Reading a nanobody interface on an MPN domain

The surface covered here has two parts: a loop leading into a helix, and the short helix and tail at the end of the chain. It belongs to an MPN domain-containing protein from Alphaproteobacteria, and the binder is a nanobody that reaches it with its three CDR loops. All structures and binding effects below are computed, and none has been measured.

Target sequence: MHRPILSSWTALLDYCRSVMQFEKHEQFRVLFLDRKNRLIADEVLGKGTIDRAPVYPREIIKRTLDLGAAAIILTHNHPSGDPTPSRSDIEMTQKIIQAAKAINISVHDHLIIGRNDIVSFKSLGLM

Starting nanobody: QVQLVESGGGLVQAGGSLRLSCAASGRTFSIFIMAWFRQAPGKEREFVAAVLRNGVSIYADSVKGRFTISRDNAKNTVFLQMNSLKPEDTAVYYCAAARPNGNFRDPNEMAYWGQGTQVTVSS

Co-folded model of the target and the binder:
């Protein structure tokens, strides 16, 4: 059979909107997936002030390994409503991708949830 | 609805510098991701640099540390400062505006193109 919230691009985006679109503070959320891209866990791993959520690649990788996940999707919201990636978003994502690659964990995408729009790093050419 | 006009190309010795400008006219410039591409003879058009709406810049590996892209939304202008130029940088340089949510590295996902400006780097 199949798996509910990540069976399509549209379902993934709808899920992300439902949990993050109206958050008043920036939060960094990781979706942990098995080898068949089924959702194992969905965890907030960074919370911050309005401007920034602190995110630590080491903690993301540790959690991925603890859960036995083969892949992850990175997500976070911009409370301003503008999903345009910041420089720190790009740099942090690169660090996570590098760390994950070394131990054969796939980073499928990074989604930034704004008020009216979602930006995909992969679709935009940042990954 | 958007016209892009490049300027600033020319002939320069290896190790030299050039600054390209791209003037945009028409609809609101500030909503676009702006990019520079280049095309050498016999090659496909390749990505050089992009600048996001918020001023964040992205570079091809071959030009990182040597080229700087920037934008002035008030003047509807994009710049490419090219330092430490090499003969392999010789190409026609094109300014482009990406489609909404389009991949800024993919020439097929550009909504608008300039006519190009020639850059030639001699040994």
């Amino acid at each position: 059979m199949h798996r509910p919230i990540l069976s399509s691009w549209t379902a993934l985006l709808d899920y992300c909107r439902s949990v993050m679109q109206f958050e008043k503070h920036e939060q960094f959320r990781v979706l942990f997936l098995d080898r068949k891209n089924r959702l194992i866990a969905d965890e907030v791993l960074g919370k911050g002030t309005i401007d920034r959520a602190p995110v630590y690649p080491r903690e993301i990788i540790k959690r991925t390994l603890d859960l036995g996940a083969a892949a992850i999707i990175l997500t976070h919201n911009h409370p301003s409503g503008d999903p345009t990636p910041s420089r720190s978003d790009i740099e942090m994502t690169q660090k996570i991708i590098q760390a994950a690659k070394a131990i054969n964990i796939s980073v499928h995408d990074h989604l930034i949830i704004g008020r009216n729009d979602i930006v995909s790093f992969k679709s935009l050419g940042l990954m | 609805q958007v016209q892009l006009v490049e300027s600033g190309g020319g002939l320069v010795q290896a190790g030299g510098s050039l600054r390209l400008s791209c003037a945009a006219s028409g609809r609101t410039f500030s909503i676009f991701i702006m990019a520079w591409f280049r095309q050498a003879p016999g090659k496909e058009r390749e990505f050089v640099a992009a600048v996001l709406r918020n001023g964040v810049s992205i570079y091809a590996d071959s030009v990182k540390g040597r080229f700087t892209i920037s934008r002035d939304n008030a003047k509807n202008t994009v710049f490419l400062q090219m330092n430490s130029l090499k003969p392999e940088d010789t190409a026609v340089y094109y300014c482009a505006a990406a489609r909404p949510n389009g991949n800024f590295r993919d020439p097929n996902e550009m909504a608008y193109w300039g006519q190009g400006t020639q850059v030639t780097v001699s040994s």

Positions run sequentially along each chain, without antibody-specific numbering. Mutations are always in the nanobody, and each round is compared with the baseline, the best design so far.

1. What follows from S to P at position 57, I to F at position 58 and G to R at position 102? In CDR2, S57 grazes target R87 and I58 rests on target L126, while G102 in CDR3 skims target S123 and L124. Predicted affinity decreases, and the baseline stays. F58 adds contact with target I90, and nanobody N101 gains a hydrogen bond to the backbone of target S120. However, nanobody I33 loses its packing on target L124, and nanobody F104 loses its backbone bond to L124 and its contact with G125. No single mutation can yet be blamed.

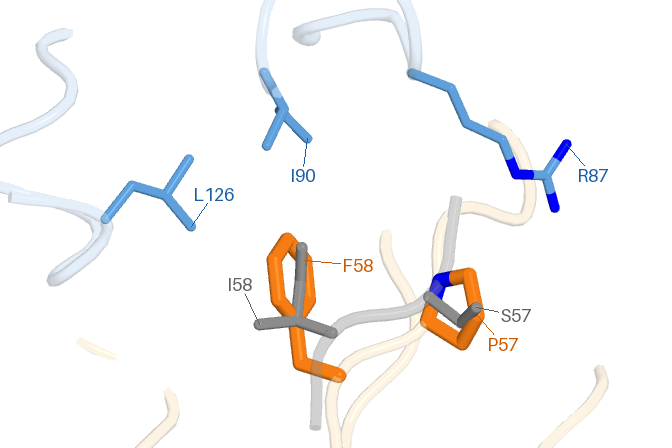
Mutations I to F at position 58 and S to P at position 57 near target R87, I90 and L126, with old side chains gray, new ones orange and target residues blue. Each close-up shows one of several predicted models, with close polar atoms joined by dashes; the text counts only contacts that most of the models share.

2. How do S to P at position 57 and G to R at position 102 fare as a pair, given that both old residues only brush the target? They are predicted to destabilize the complex severely and are dropped. No reliable binding pose emerges. This variant differs from the last only at position 58, so F58 appears to have softened the damage.

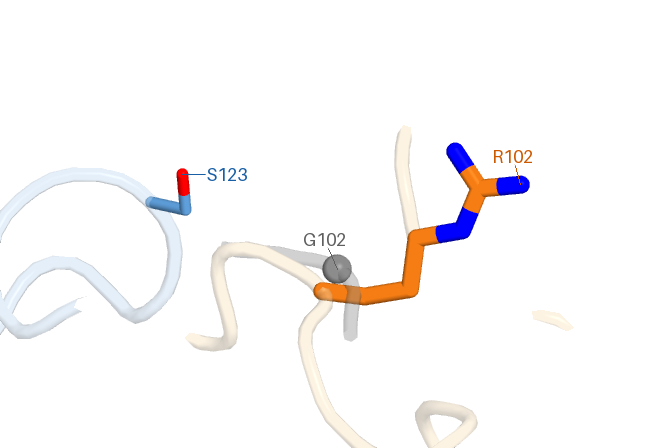
Mutation G to R at position 102, beside target S123.

3. Consider L to F at position 52 and I to F at position 58, where the CDR2 residues lie against target T84 and L126, respectively. What do the rings change? Predicted affinity increases, and both enter the baseline. F52 spans target T84, P85 and L126, while F58 covers I90 and L126. The nanobody's I33 and F104 lose the same contacts as in round 1, but broader burial of nonpolar surface probably outweighs this.

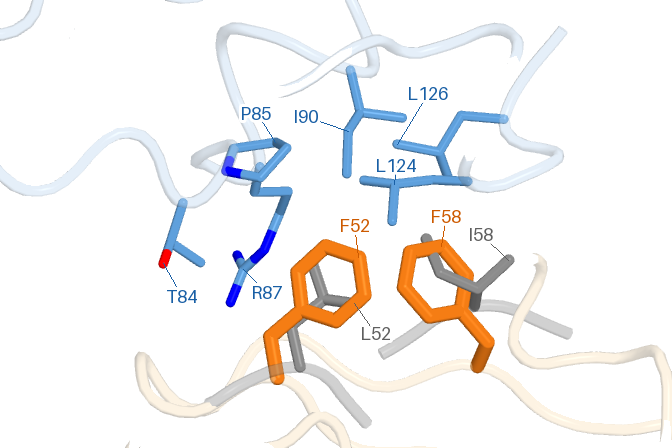
Mutations L to F at position 52 and I to F at position 58, with target T84, P85, R87, I90, L124 and L126.

4. What is the effect of F to L at position 52 with G to S at position 102? F52 covers target T84, P85 and L126, and G102 hardly meets S123 and L124. The pair is expected to reduce affinity, so the baseline holds. L52 reaches only target T84, and S102 remains peripheral. The lost ring is the likelier cause, though the serine may contribute.

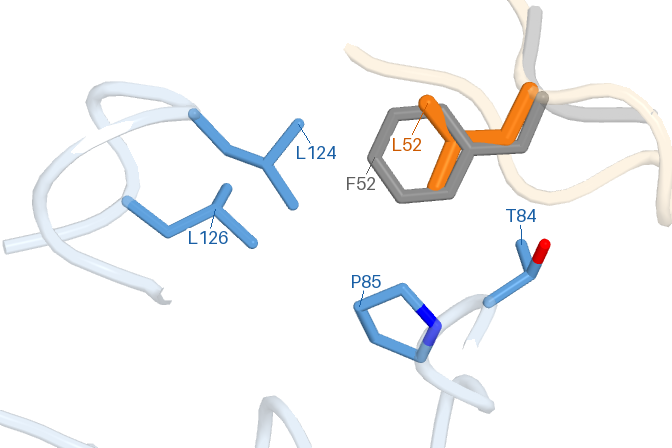
Mutation F to L at position 52, near target T84, P85, L124 and L126.

5. F104 in CDR3 leans on target L126. What does F to Y at position 104 do? Predicted affinity decreases sharply, and the mutation is not kept. The variant has no dependable pose, so contacts offer no explanation. One added hydroxyl matters greatly in this particular background.

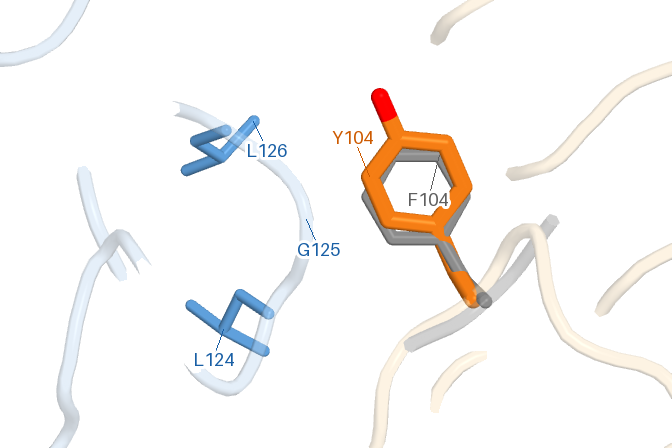
Mutation F to Y at position 104, with target L124, G125 and L126.

6. What happens with I to V at position 33 and F to S at position 52? I33 in CDR1 now just grazes target L124, whereas F52 sits on T84, P85 and L126. A large reduction in affinity is expected, and the baseline stands. The complex has no well-defined arrangement. Small, polar serine probably cannot cover the patch that the ring buries, although valine's share is unknown.

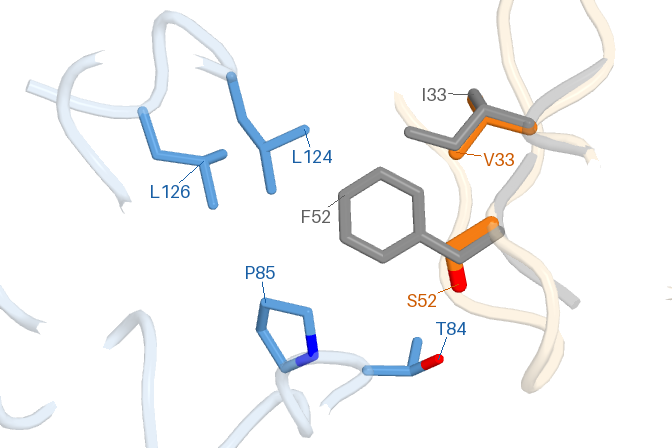
Mutations F to S at position 52 and I to V at position 33, overlaid on the baseline pose with target T84, P85, L124 and L126.

7. Beside F52 and its nonpolar patch, nanobody R53 forms a salt bridge with target D82 and a hydrogen bond to T84. Where do F to K at position 52 and R to G at position 53 lead? They are predicted to destabilize the complex greatly and are discarded. No trustworthy pose is found. Lysine brings charge to a nonpolar site and glycine cannot form the salt bridge, so either could be responsible.

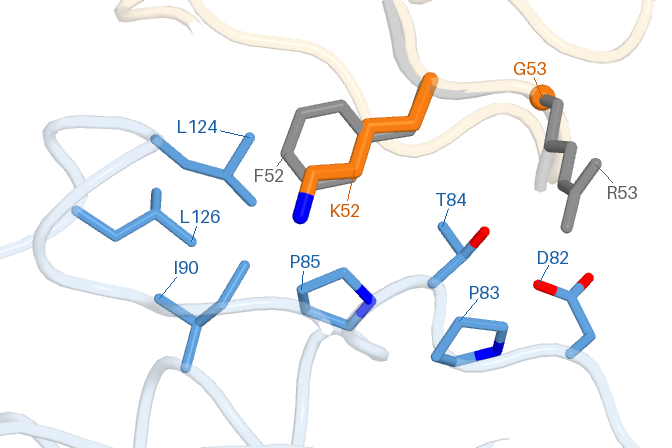
Mutations F to K at position 52 and R to G at position 53, overlaid on the baseline pose with target D82, P83, T84, P85, I90, L124 and L126.

8. How does the design respond to F to K at position 58 and G to N at position 102? F58 lies across target I90 and L126, while G102 has only glancing contact with S123 and L124. Predicted affinity decreases steeply, leaving the baseline in place. The binding geometry becomes uncertain. A charge facing two hydrocarbon side chains is a plausible cause, but the asparagine may also matter.

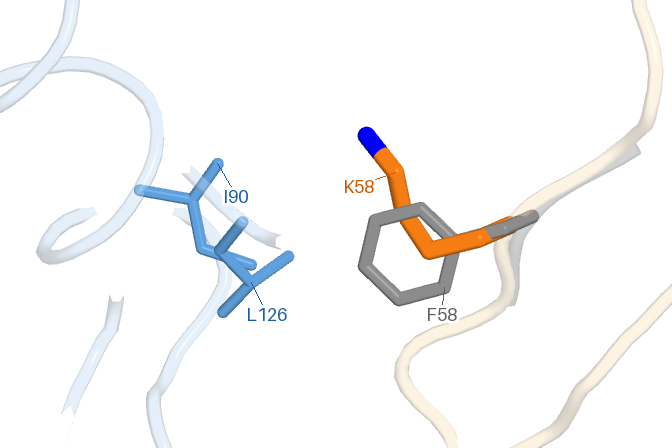
Mutation F to K at position 58, facing target I90 and L126.

9. S57 has no stable target contact in this baseline. What comes of S to P at position 57 alone? It is expected to reduce affinity greatly and is rejected. P57 makes no lasting contact either, and nanobody V56 loses target S86, although F52 gains target L124. Proline restricts the backbone and lacks an amide hydrogen, so it may distort CDR2. That would also fit rounds 1 and 2.

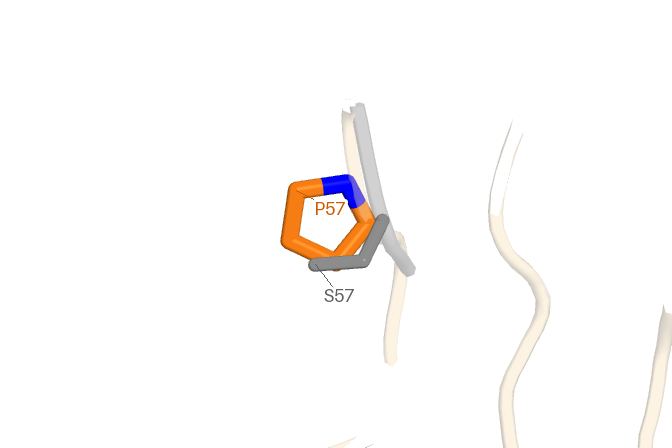
Mutation S to P at position 57, with no target residue near enough to be drawn.

10. In CDR3, F104 contacts target L126 and R105 hydrogen-bonds to the backbone of target G125. What results from F to M at position 104 and R to Y at position 105? The predicted destabilization of the complex is large, and neither is retained. With no credible pose, the cause is unclear, though both mutations alter residues that hold the target's tail.

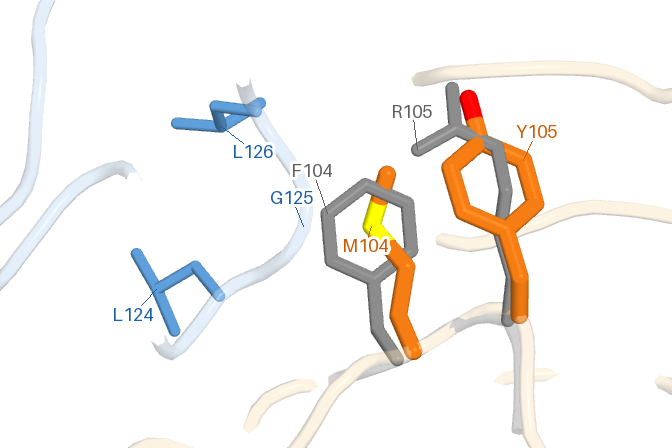
Mutations R to Y at position 105 and F to M at position 104, overlaid on the baseline pose with target L124, G125 and L126.

11. What about F to S at position 29, G to R at position 102 and F to Y at position 104? F29 in CDR1 makes no consistent contact, G102 skims target S123 and L124, and F104 rests on target L126. Together they are expected to enhance affinity, and all three join the baseline. Y104 forms a backbone-to-backbone hydrogen bond with target L124, and the unchanged nanobody F32 now settles on target T84, V119 and L124. S29 and R102 touch little or nothing, so the loops may have shifted. No one mutation earns the credit, but the contrast with round 5 shows that the effect of Y104 depends on its context.

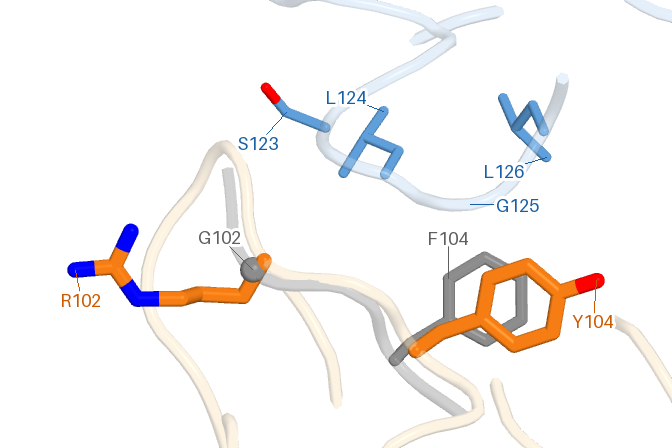
Mutations F to Y at position 104 and G to R at position 102, with target S123, L124, G125 and L126.

12. With F32 lying against target T84, V119 and L124, what does F to Y at position 32 bring? Predicted affinity decreases, so F32 stays. Y32 hydrogen-bonds to target D117 but gives up the ring's earlier packing. Nanobody N101 gains contact with target V119, while R53 loses its bond to target T84. The new polar contact apparently fails to repay these losses.

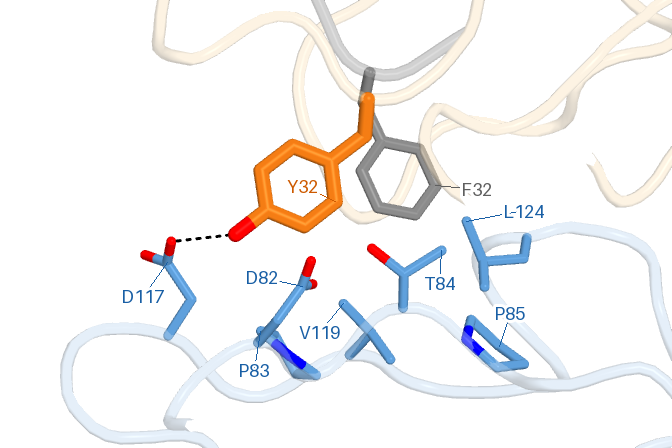
Mutation F to Y at position 32, among target D82, P83, T84, P85, D117, V119 and L124.

13. How do I to W at position 33, F to L at position 52 and N to L at position 101 combine? I33 grazes target L124, and F52 covers T84, P85, L124 and L126. N101 hydrogen-bonds to the backbone of target I118 and S120 and touches S123. The trio is predicted to destabilize the complex strongly, and the baseline is unchanged. No convincing pose remains. Tryptophan may crowd the site, L52 offers less surface, and the L101 side chain cannot hydrogen-bond, but their effects cannot be separated.

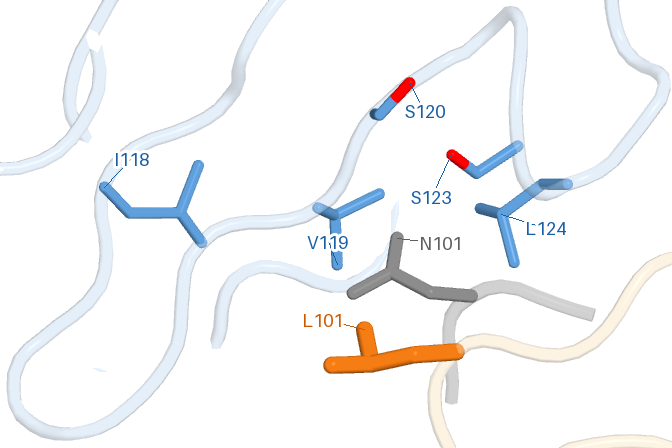
Mutation N to L at position 101, near target I118, V119, S120, S123 and L124.

14. I33 makes only marginal contact with target L124. What does I to T at position 33 do by itself? Predicted affinity increases, and T33 is carried forward. It has no persistent target contact, but nanobody R53 gains a second salt bridge, to target D117. The benefit seems indirect, perhaps because the smaller side chain lets its neighbors adjust.

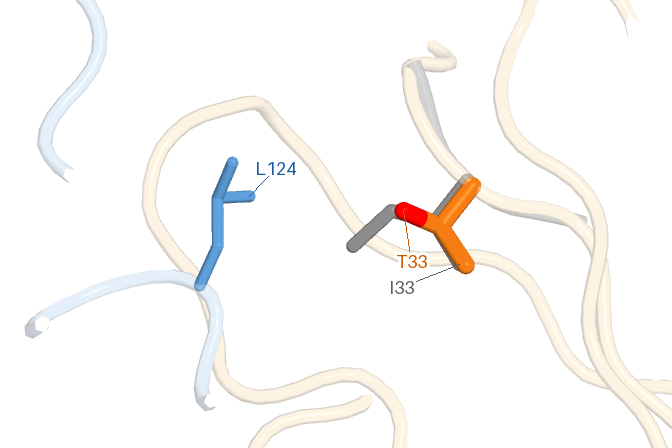
Mutation I to T at position 33, near target L124.

15. S57 now hydrogen-bonds to target R87 through its backbone, and A111 in CDR3 has no regular contact. What follows from S to A at position 57 and A to S at position 111? Predicted affinity is essentially unchanged, and the baseline is kept. A57 preserves the bond, which needs no side-chain hydroxyl, and S111 makes no steady contact.

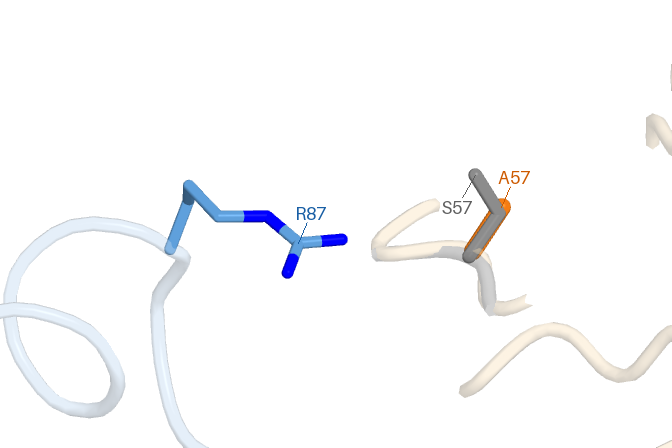
Mutation S to A at position 57, beside target R87.

The best design is the one from round 14, carrying S29, T33, F52, F58, R102 and Y104. Its predicted affinity is far higher than that of the starting nanobody, and its interface is modelled with confidence.

Final nanobody: QVQLVESGGGLVQAGGSLRLSCAASGRTSSIFTMAWFRQAPGKEREFVAAVFRNGVSFYADSVKGRFTISRDNAKNTVFLQMNSLKPEDTAVYYCAAARPNRNYRDPNEMAYWGQGTQVTVSS

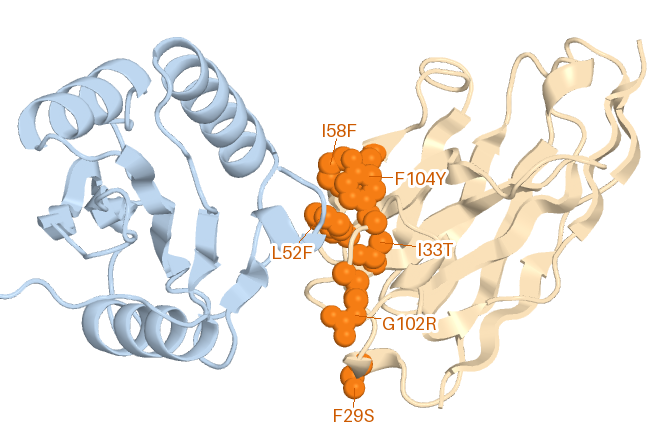
The whole final complex, with the target pale blue, the nanobody pale orange and side chains that differ from the start shown as orange spheres.

For this target, the predictions favor phenylalanine at nanobody positions 32, 52 and 58, covering a largely nonpolar surface formed by target T84, P85, I90, V119, L124 and L126. Around it, they favor arginine at nanobody position 53 for target D82 and D117, and asparagines at positions 54 and 101 for the target backbone at P85, I118 and S120. Nanobody N103 and Y104 pair through their backbones with target S123 and L124, although Y104 is favored only alongside S29 and R102. Threonine is preferred to isoleucine at position 33, and serine or alanine suits position 57.

The predictions argue against proline at position 57 and tyrosine at position 32. They also disfavor smaller or charged replacements for the rings at positions 52 and 58, and the loss of R53 or N101, though that evidence comes from combined mutations.